Substitutions in a minibinder against an RNA polymerase sigma factor

The target is an RNA polymerase sigma factor.

Target sequence: MKKSKLEPYFVQFITENKEDFYRLAYSYVKNQADALDIVQDSIKKGLLSLDSMRDKRSIKSWFYRIVVNTSLDYIRKKKKVTFMNVETLDYFSSGKEDVYKHFDLERSLEALPEKYRRVIVLRYFEDLKIEEVAEVLDENESTIKTRIYRALDMLRIKLK

Starting binder: MTIAEKKALIARLEGEAREKNRQAVELIKSLPAADDPNDDMSQEEIERKVERIFELMRQLDLRLFAIRKLRTEVAAMEAAQ

All structures and binding outcomes here come from computed models of the complex, and none is measured.

The first candidate puts isoleucine in place of the binder's Asn21, asparagine in place of Ala33 and leucine in place of Phe54. Asn21 rests on target Phe103, Ala33 makes little contact, and Phe54 meets target Arg123, Tyr124 and Ile148. Against the target, this variant is predicted to perform far worse than the starting design, which remains the baseline. No reliable pose emerges, so contacts cannot explain the drop.

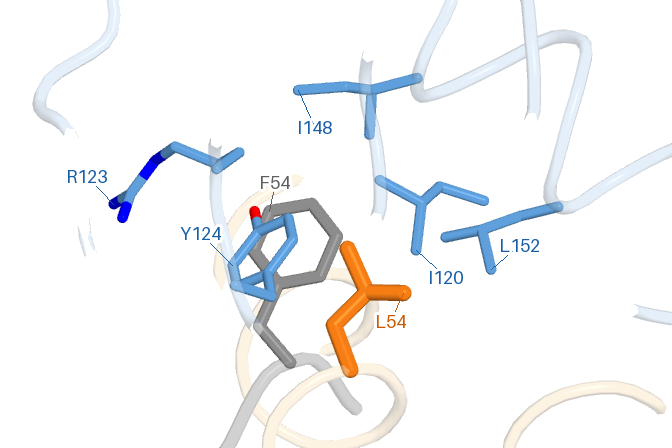
Leucine (orange) in place of Phe54 (gray), with target Arg123, Tyr124 and Ile148 (blue). Each close-up shows one of several predicted models, with close polar atoms joined by dashes; the text follows the consensus of the predictions, so the two can differ.

Next come tryptophan in place of Asn21, beside target Phe103, and glutamate in place of Leu31, a loop residue lying on target Leu152. Once both are in the sequence, predicted affinity is far lower. The binder cannot be placed with confidence; excess bulk or a charge against leucine could be responsible.

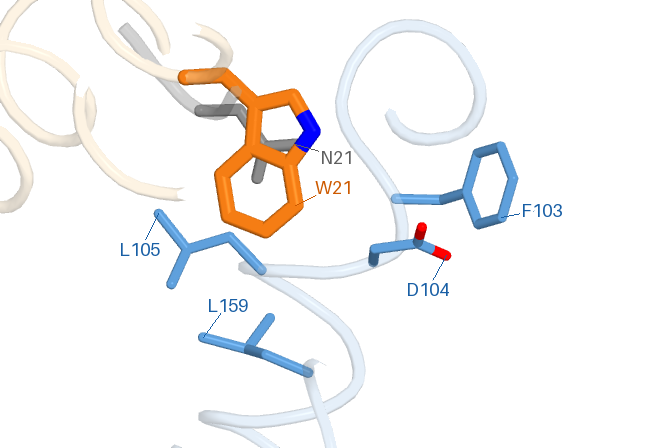
Tryptophan in place of Asn21, with target Phe103 and Leu105.

The second helix takes aspartate in place of Glu51, valine in place of Leu64 and isoleucine in place of Phe65. Glu51 pairs with target Arg123, Leu64 covers target Val99, Tyr100 and Phe103, and Phe65 meets target Tyr22 and Arg23. The variant is expected to lose much affinity. The salt bridge and the Val99 and Tyr22 contacts disappear, suggesting that the smaller side chains fall short.

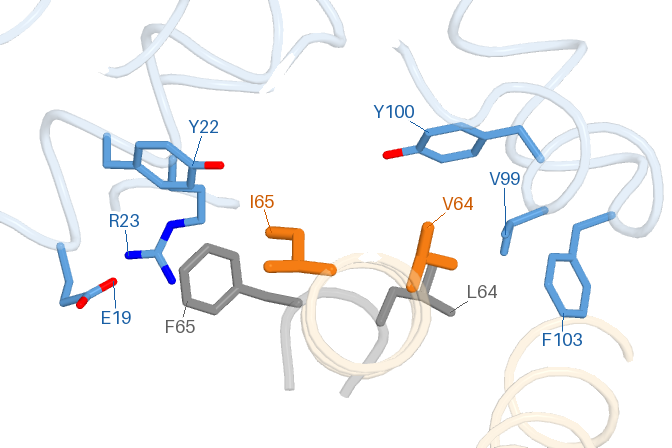
Valine in place of Leu64 and isoleucine in place of Phe65, with target Tyr22 and Val99.

Another candidate has leucine in place of Val50, glutamine in place of Met57 and methionine in place of Arg68. Val50 touches target Tyr149 and Leu152, Met57 sits among target Leu105, Leu109 and Tyr124, and Arg68 meets target Tyr26. The modelled grip loosens sharply. No dependable pose results, though a polar amide plausibly suits the leucine patch poorly.

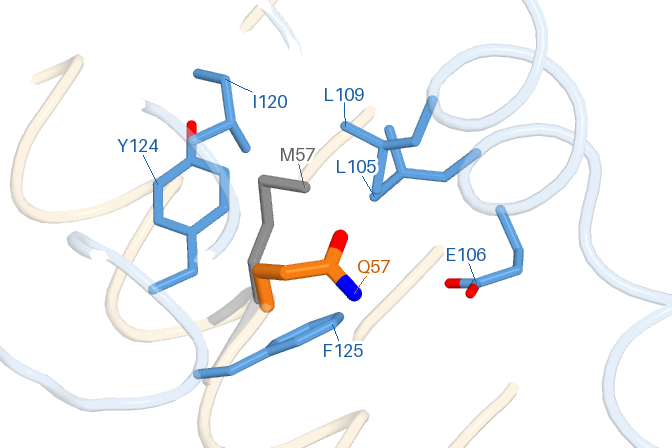
Glutamine in place of Met57, overlaid on the baseline pose, with target Leu105, Leu109 and Tyr124.

Methionine in place of Arg68, by target Tyr26, now accompanies glutamine in place of Asn21, by target Phe103. This candidate is predicted to outperform the baseline and replaces it. Gln21 hydrogen-bonds to the target backbone at His102, Asp104 and Leu105, while Met68 adds target Gln32. Glutamine's extra carbon probably supplies the reach, although either substitution may contribute to the gain.

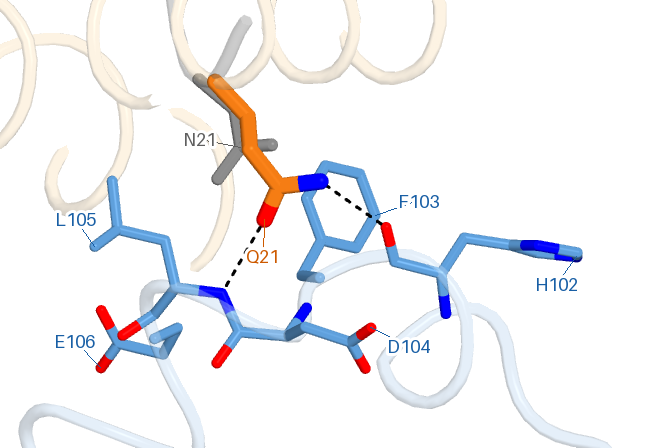
Glutamine in place of Asn21, with target His102, Asp104 and Leu105.

Tryptophan goes in place of both Glu14, which grazes target Val99 and Phe103, and Val50, which touches target Tyr149 and Leu152. With both present, computed affinity is lower. Trp14 settles against target Val99, His102 and Phe103, and Trp50 adds target Ile148. Binder Val25 loses target Leu105, but the contacts offer no clear explanation.

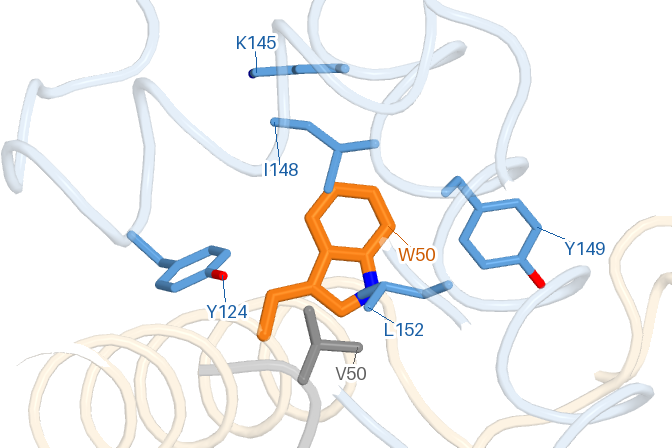
Tryptophan in place of Val50, with target Ile148, Tyr149 and Leu152.

The next pair is asparagine in place of Val50, by target Tyr149 and Leu152, and lysine in place of Leu60, by target Phe103 and Leu105. The variant is predicted to lose affinity. Lys60 forms a salt bridge with target Glu106, but the pair gives up Tyr149 and Phe103. The bridge apparently does not repay the lost nonpolar packing.

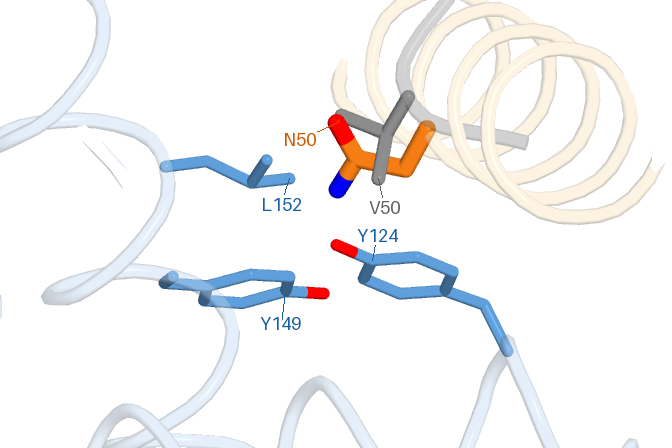
Asparagine in place of Val50, with target Tyr149 and Leu152.

Glutamine in place of Phe65 comes with threonine in place of Met68. Between them, the old residues cover target Tyr22, Arg23, Tyr26 and Gln32. The predicted grip loosens. Gln65 keeps only Tyr26 and Thr68 hardly reaches the surface, so this target helix seems to prefer larger, less polar partners.

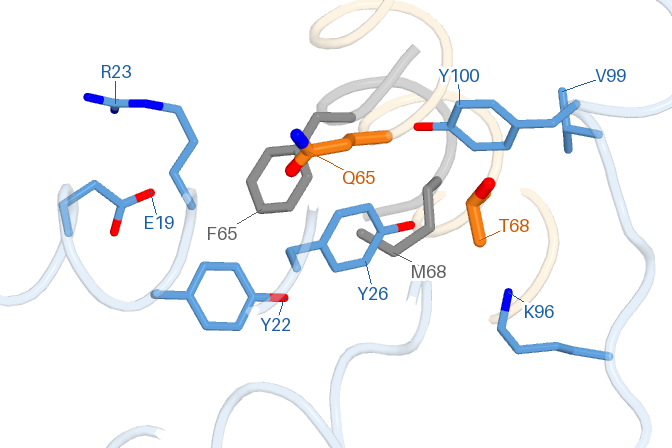
Glutamine in place of Phe65 and threonine in place of Met68, with target Tyr22 and Tyr26.

Isoleucine in place of Phe54 is paired with tryptophan in place of Phe65. Phe54 currently touches target Ile120, Tyr124, Ile148 and Leu152, and Phe65 touches target Tyr22, Arg23 and Tyr26. The candidate performs better in the model and becomes the baseline. Ile54 lies against target Arg123 and Tyr124, while Trp65 hydrogen-bonds to target Glu19 and, through its backbone, Tyr100. The binder's loop also gains contacts with target Tyr149, so the benefit may be distributed.

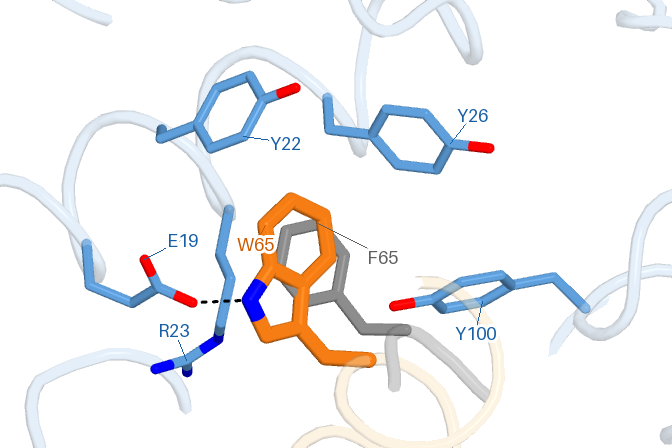
Tryptophan in place of Phe65, with target Glu19, Tyr22 and Tyr100.

Next are asparagine in place of Gln21, asparagine in place of Asp61 and glycine in place of Leu64. Gln21 bonds to the target backbone, Asp61 pairs with target Arg23, and Leu64 covers the patch around target Tyr100. With these in the sequence, expected affinity is lower. The backbone bonds, the salt bridge and nearly all packing at position 64 vanish, and any of these could matter.

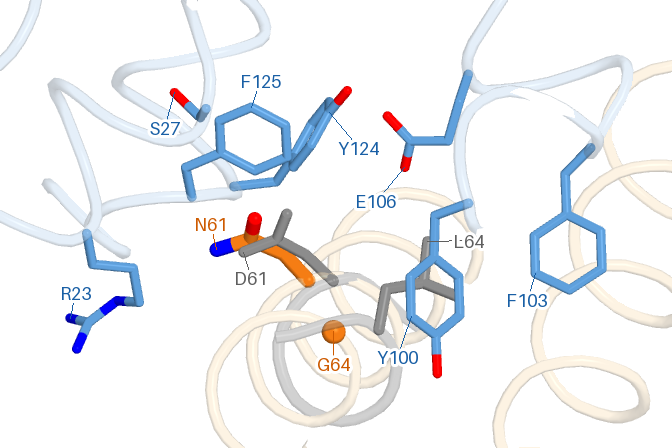
Asparagine in place of Asp61 and glycine in place of Leu64, with target Arg23 and Tyr100.

Tryptophan in place of Ile53, which touches target Leu152, joins phenylalanine in place of Arg71, which touches target Val99. The variant is computed to lose affinity. Trp53 adds target Ile120 and Leu155, while Phe71 finds no stable partner. Binder Met57 loses Ile120, hinting that the indole crowds its neighbour.

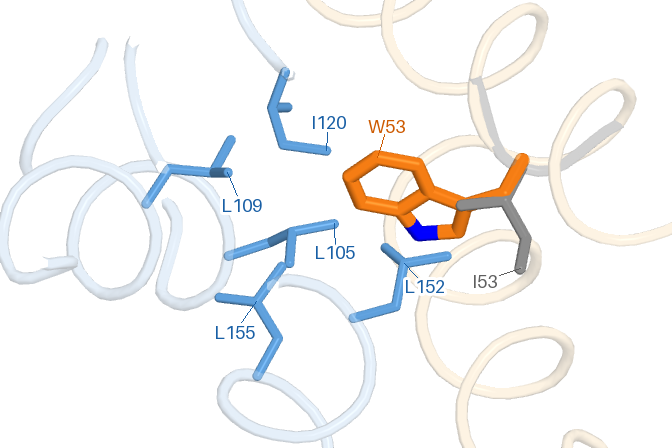
Tryptophan in place of Ile53, with target Ile120, Leu152 and Leu155.

Asparagine in place of Asp61 returns, with phenylalanine in place of Trp65 and glutamine in place of Arg71. Asp61 pairs with target Arg23 but lies near target Glu106; Trp65 bonds to target Glu19, and Arg71 touches target Val99. The modelled grip tightens, and all three substitutions enter the baseline. Asn61 hydrogen-bonds to Arg23, Phe65 preserves the ring packing, and Gln71 only brushes Val99. Relief of repulsion from Glu106 is plausible, though not isolated here.

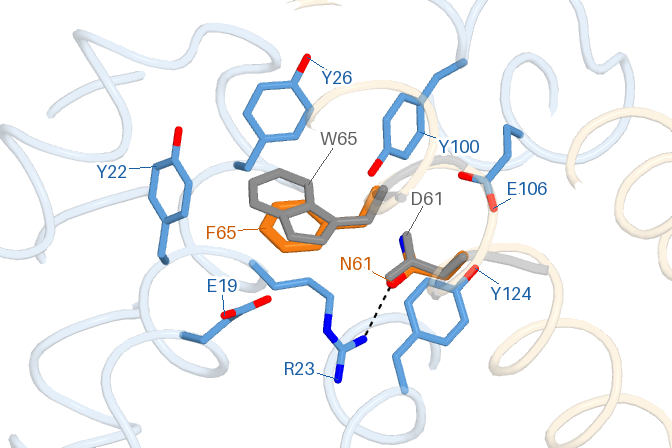
Phenylalanine in place of Trp65 and asparagine in place of Asp61, with target Arg23 and Glu106.

The following candidate has phenylalanine in place of Leu60, on target Phe103, and tryptophan in place of Ile67, on target Val99. It is predicted to perform worse than the baseline. Both rings add contacts, but binder Arg18 loses its bond to target His102 and binder Val25 leaves target Leu105. The added bulk may displace the first helix.

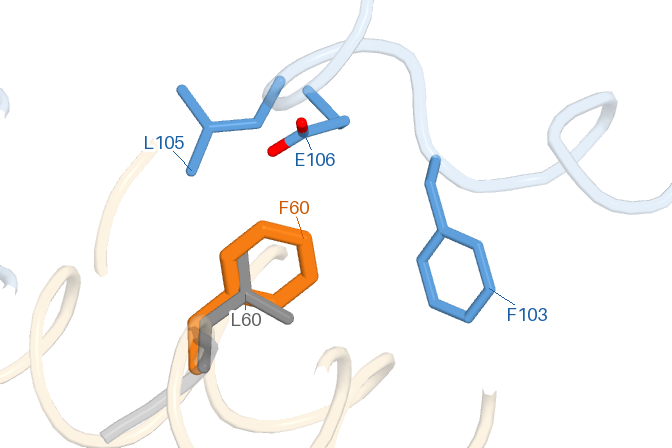
Phenylalanine in place of Leu60, with target Phe103, Leu105 and Glu106.

Arginine in place of Gln21 accompanies aspartate in place of Phe65. Gln21 bonds to the backbone of target Asp104 and Leu105, and Phe65 spans target Glu19, Tyr22, Arg23 and Tyr26. Once these are in, predicted affinity is far lower. Arg21 pairs with target Glu106 and Asp65 touches only Arg23, probably a poor exchange for backbone bonds and aromatic packing.

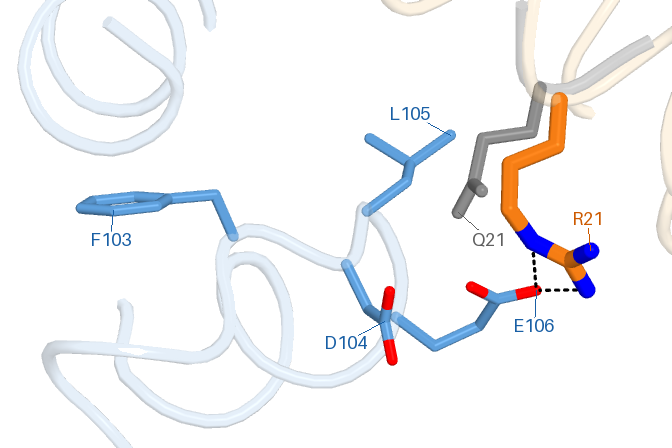
Arginine in place of Gln21, with target Leu105 and Glu106.

Methionine in place of Ile53, on target Leu152, comes with histidine in place of Asn61, which bonds to target Arg23. The variant is expected to lose a great deal of affinity. Met53 keeps Leu152, while His61 lies against target Tyr100 and Tyr124 without the Arg23 bond, making histidine the likelier cause.

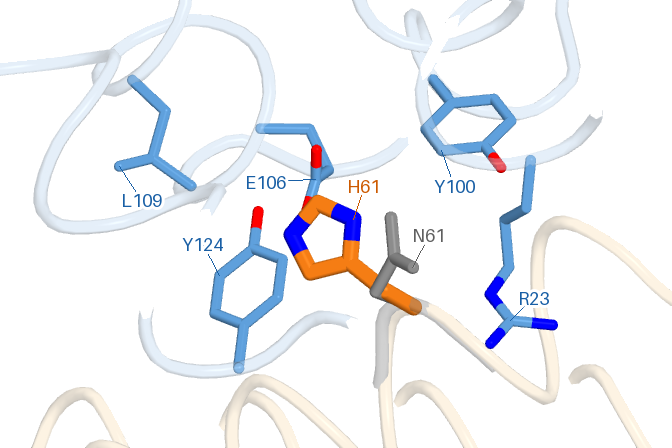
Histidine in place of Asn61, with target Arg23, Tyr100 and Tyr124.

Phenylalanine goes in place of Ala17, Pro32 and Arg58 together. Ala17 touches target Phe103, the Pro32 backbone bonds to target Tyr149, and Arg58 lies along target Tyr124 and Glu126. The computed grip loosens greatly. The model gives no trustworthy pose, perhaps because these sites lack room for rings.

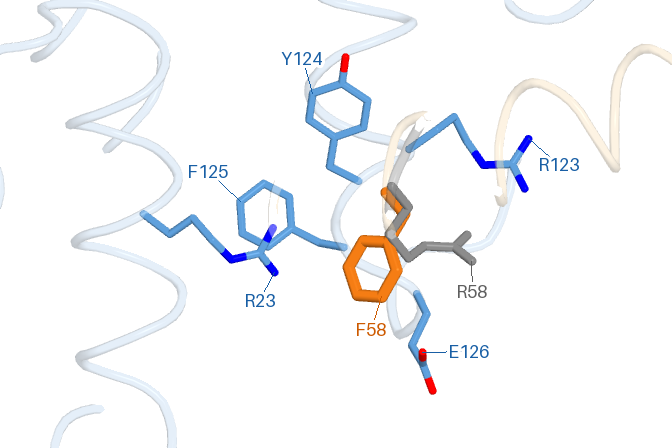
Phenylalanine in place of Arg58, overlaid on the baseline pose, with target Tyr124 and Glu126.

Serine in place of Arg18 joins methionine in place of Phe65. Arg18 engages the target's His102 backbone and Phe103, while Phe65 covers the patch around target Tyr22. Predicted performance is far worse than the baseline's. Ser18 scarcely reaches Phe103, Met65 misses target Glu19, and binder Asn61 loses its bond to target Arg23. Both length at 18 and a ring at 65 may matter.

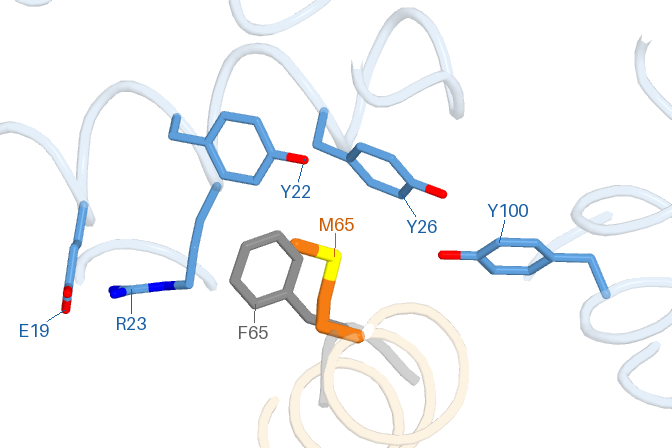
Methionine in place of Phe65, with target Glu19, Tyr22 and Arg23.

Aspartate in place of Asn61 is combined with serine in place of Leu64 and arginine in place of Ile67. Asn61 bonds to target Arg23, Leu64 covers target Val99, Tyr100, Phe103 and Glu106, and Ile67 shares Val99. With these substitutions, modelled affinity is lower. Asp61 forms a salt bridge with Arg23 and Ser64 bonds to Glu106, but Arg67 has no lasting contact. Lost hydrophobic packing probably outweighs the polar gains.

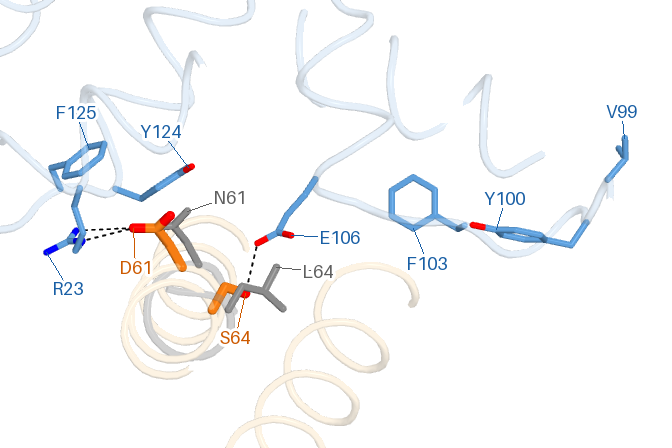
Aspartate in place of Asn61 and serine in place of Leu64, with target Arg23 and Glu106.

The best design overall carries Gln21, Ile54, Asn61, Met68 and Gln71, and is predicted to bind far better than the start.

Final binder: MTIAEKKALIARLEGEAREKQRQAVELIKSLPAADDPNDDMSQEEIERKVERIIELMRQLNLRLFAIMKLQTEVAAMEAAQ

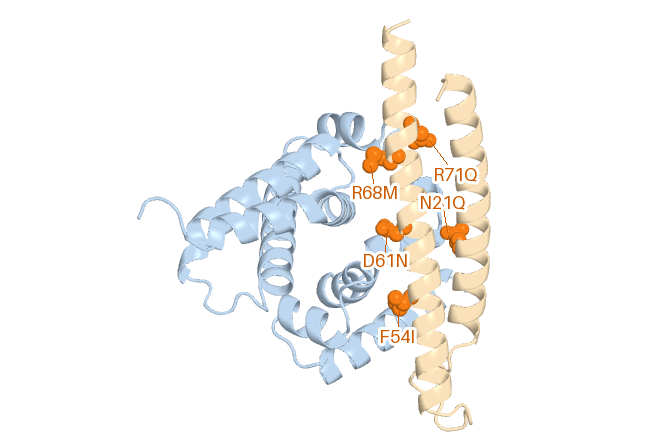
The final complex, with the target pale blue, the binder pale orange and side chains that differ from the start as orange spheres.

The predictions favor a largely nonpolar binder face with a few well-placed hydrogen bonds. On the first helix, they favor glutamine at 21, reaching the backbone of target Asp104 and Leu105, and arginine at 18, reaching that of His102. On the second, they favor neutral asparagine at 61, between target Arg23 and Glu106, and an aromatic ring at 65 against target Tyr22, Arg23 and Tyr26, with methionine at 68 nearby. Moderately sized hydrophobic residues supply much of the rest: binder Leu31, Val50 and Ile53 on target Leu152; Ile54 and Met57 around target Ile120; and Leu60, Leu64 and Ile67 across target Val99, Tyr100 and Phe103.

The predictions disfavor shortening the side chains at 18, 21 and 64, trading nonpolar packing for charges, and adding large rings at positions such as 50, 53, 60 and 67, even when contacts increase. Because every candidate combines substitutions, each single-position preference remains an inference.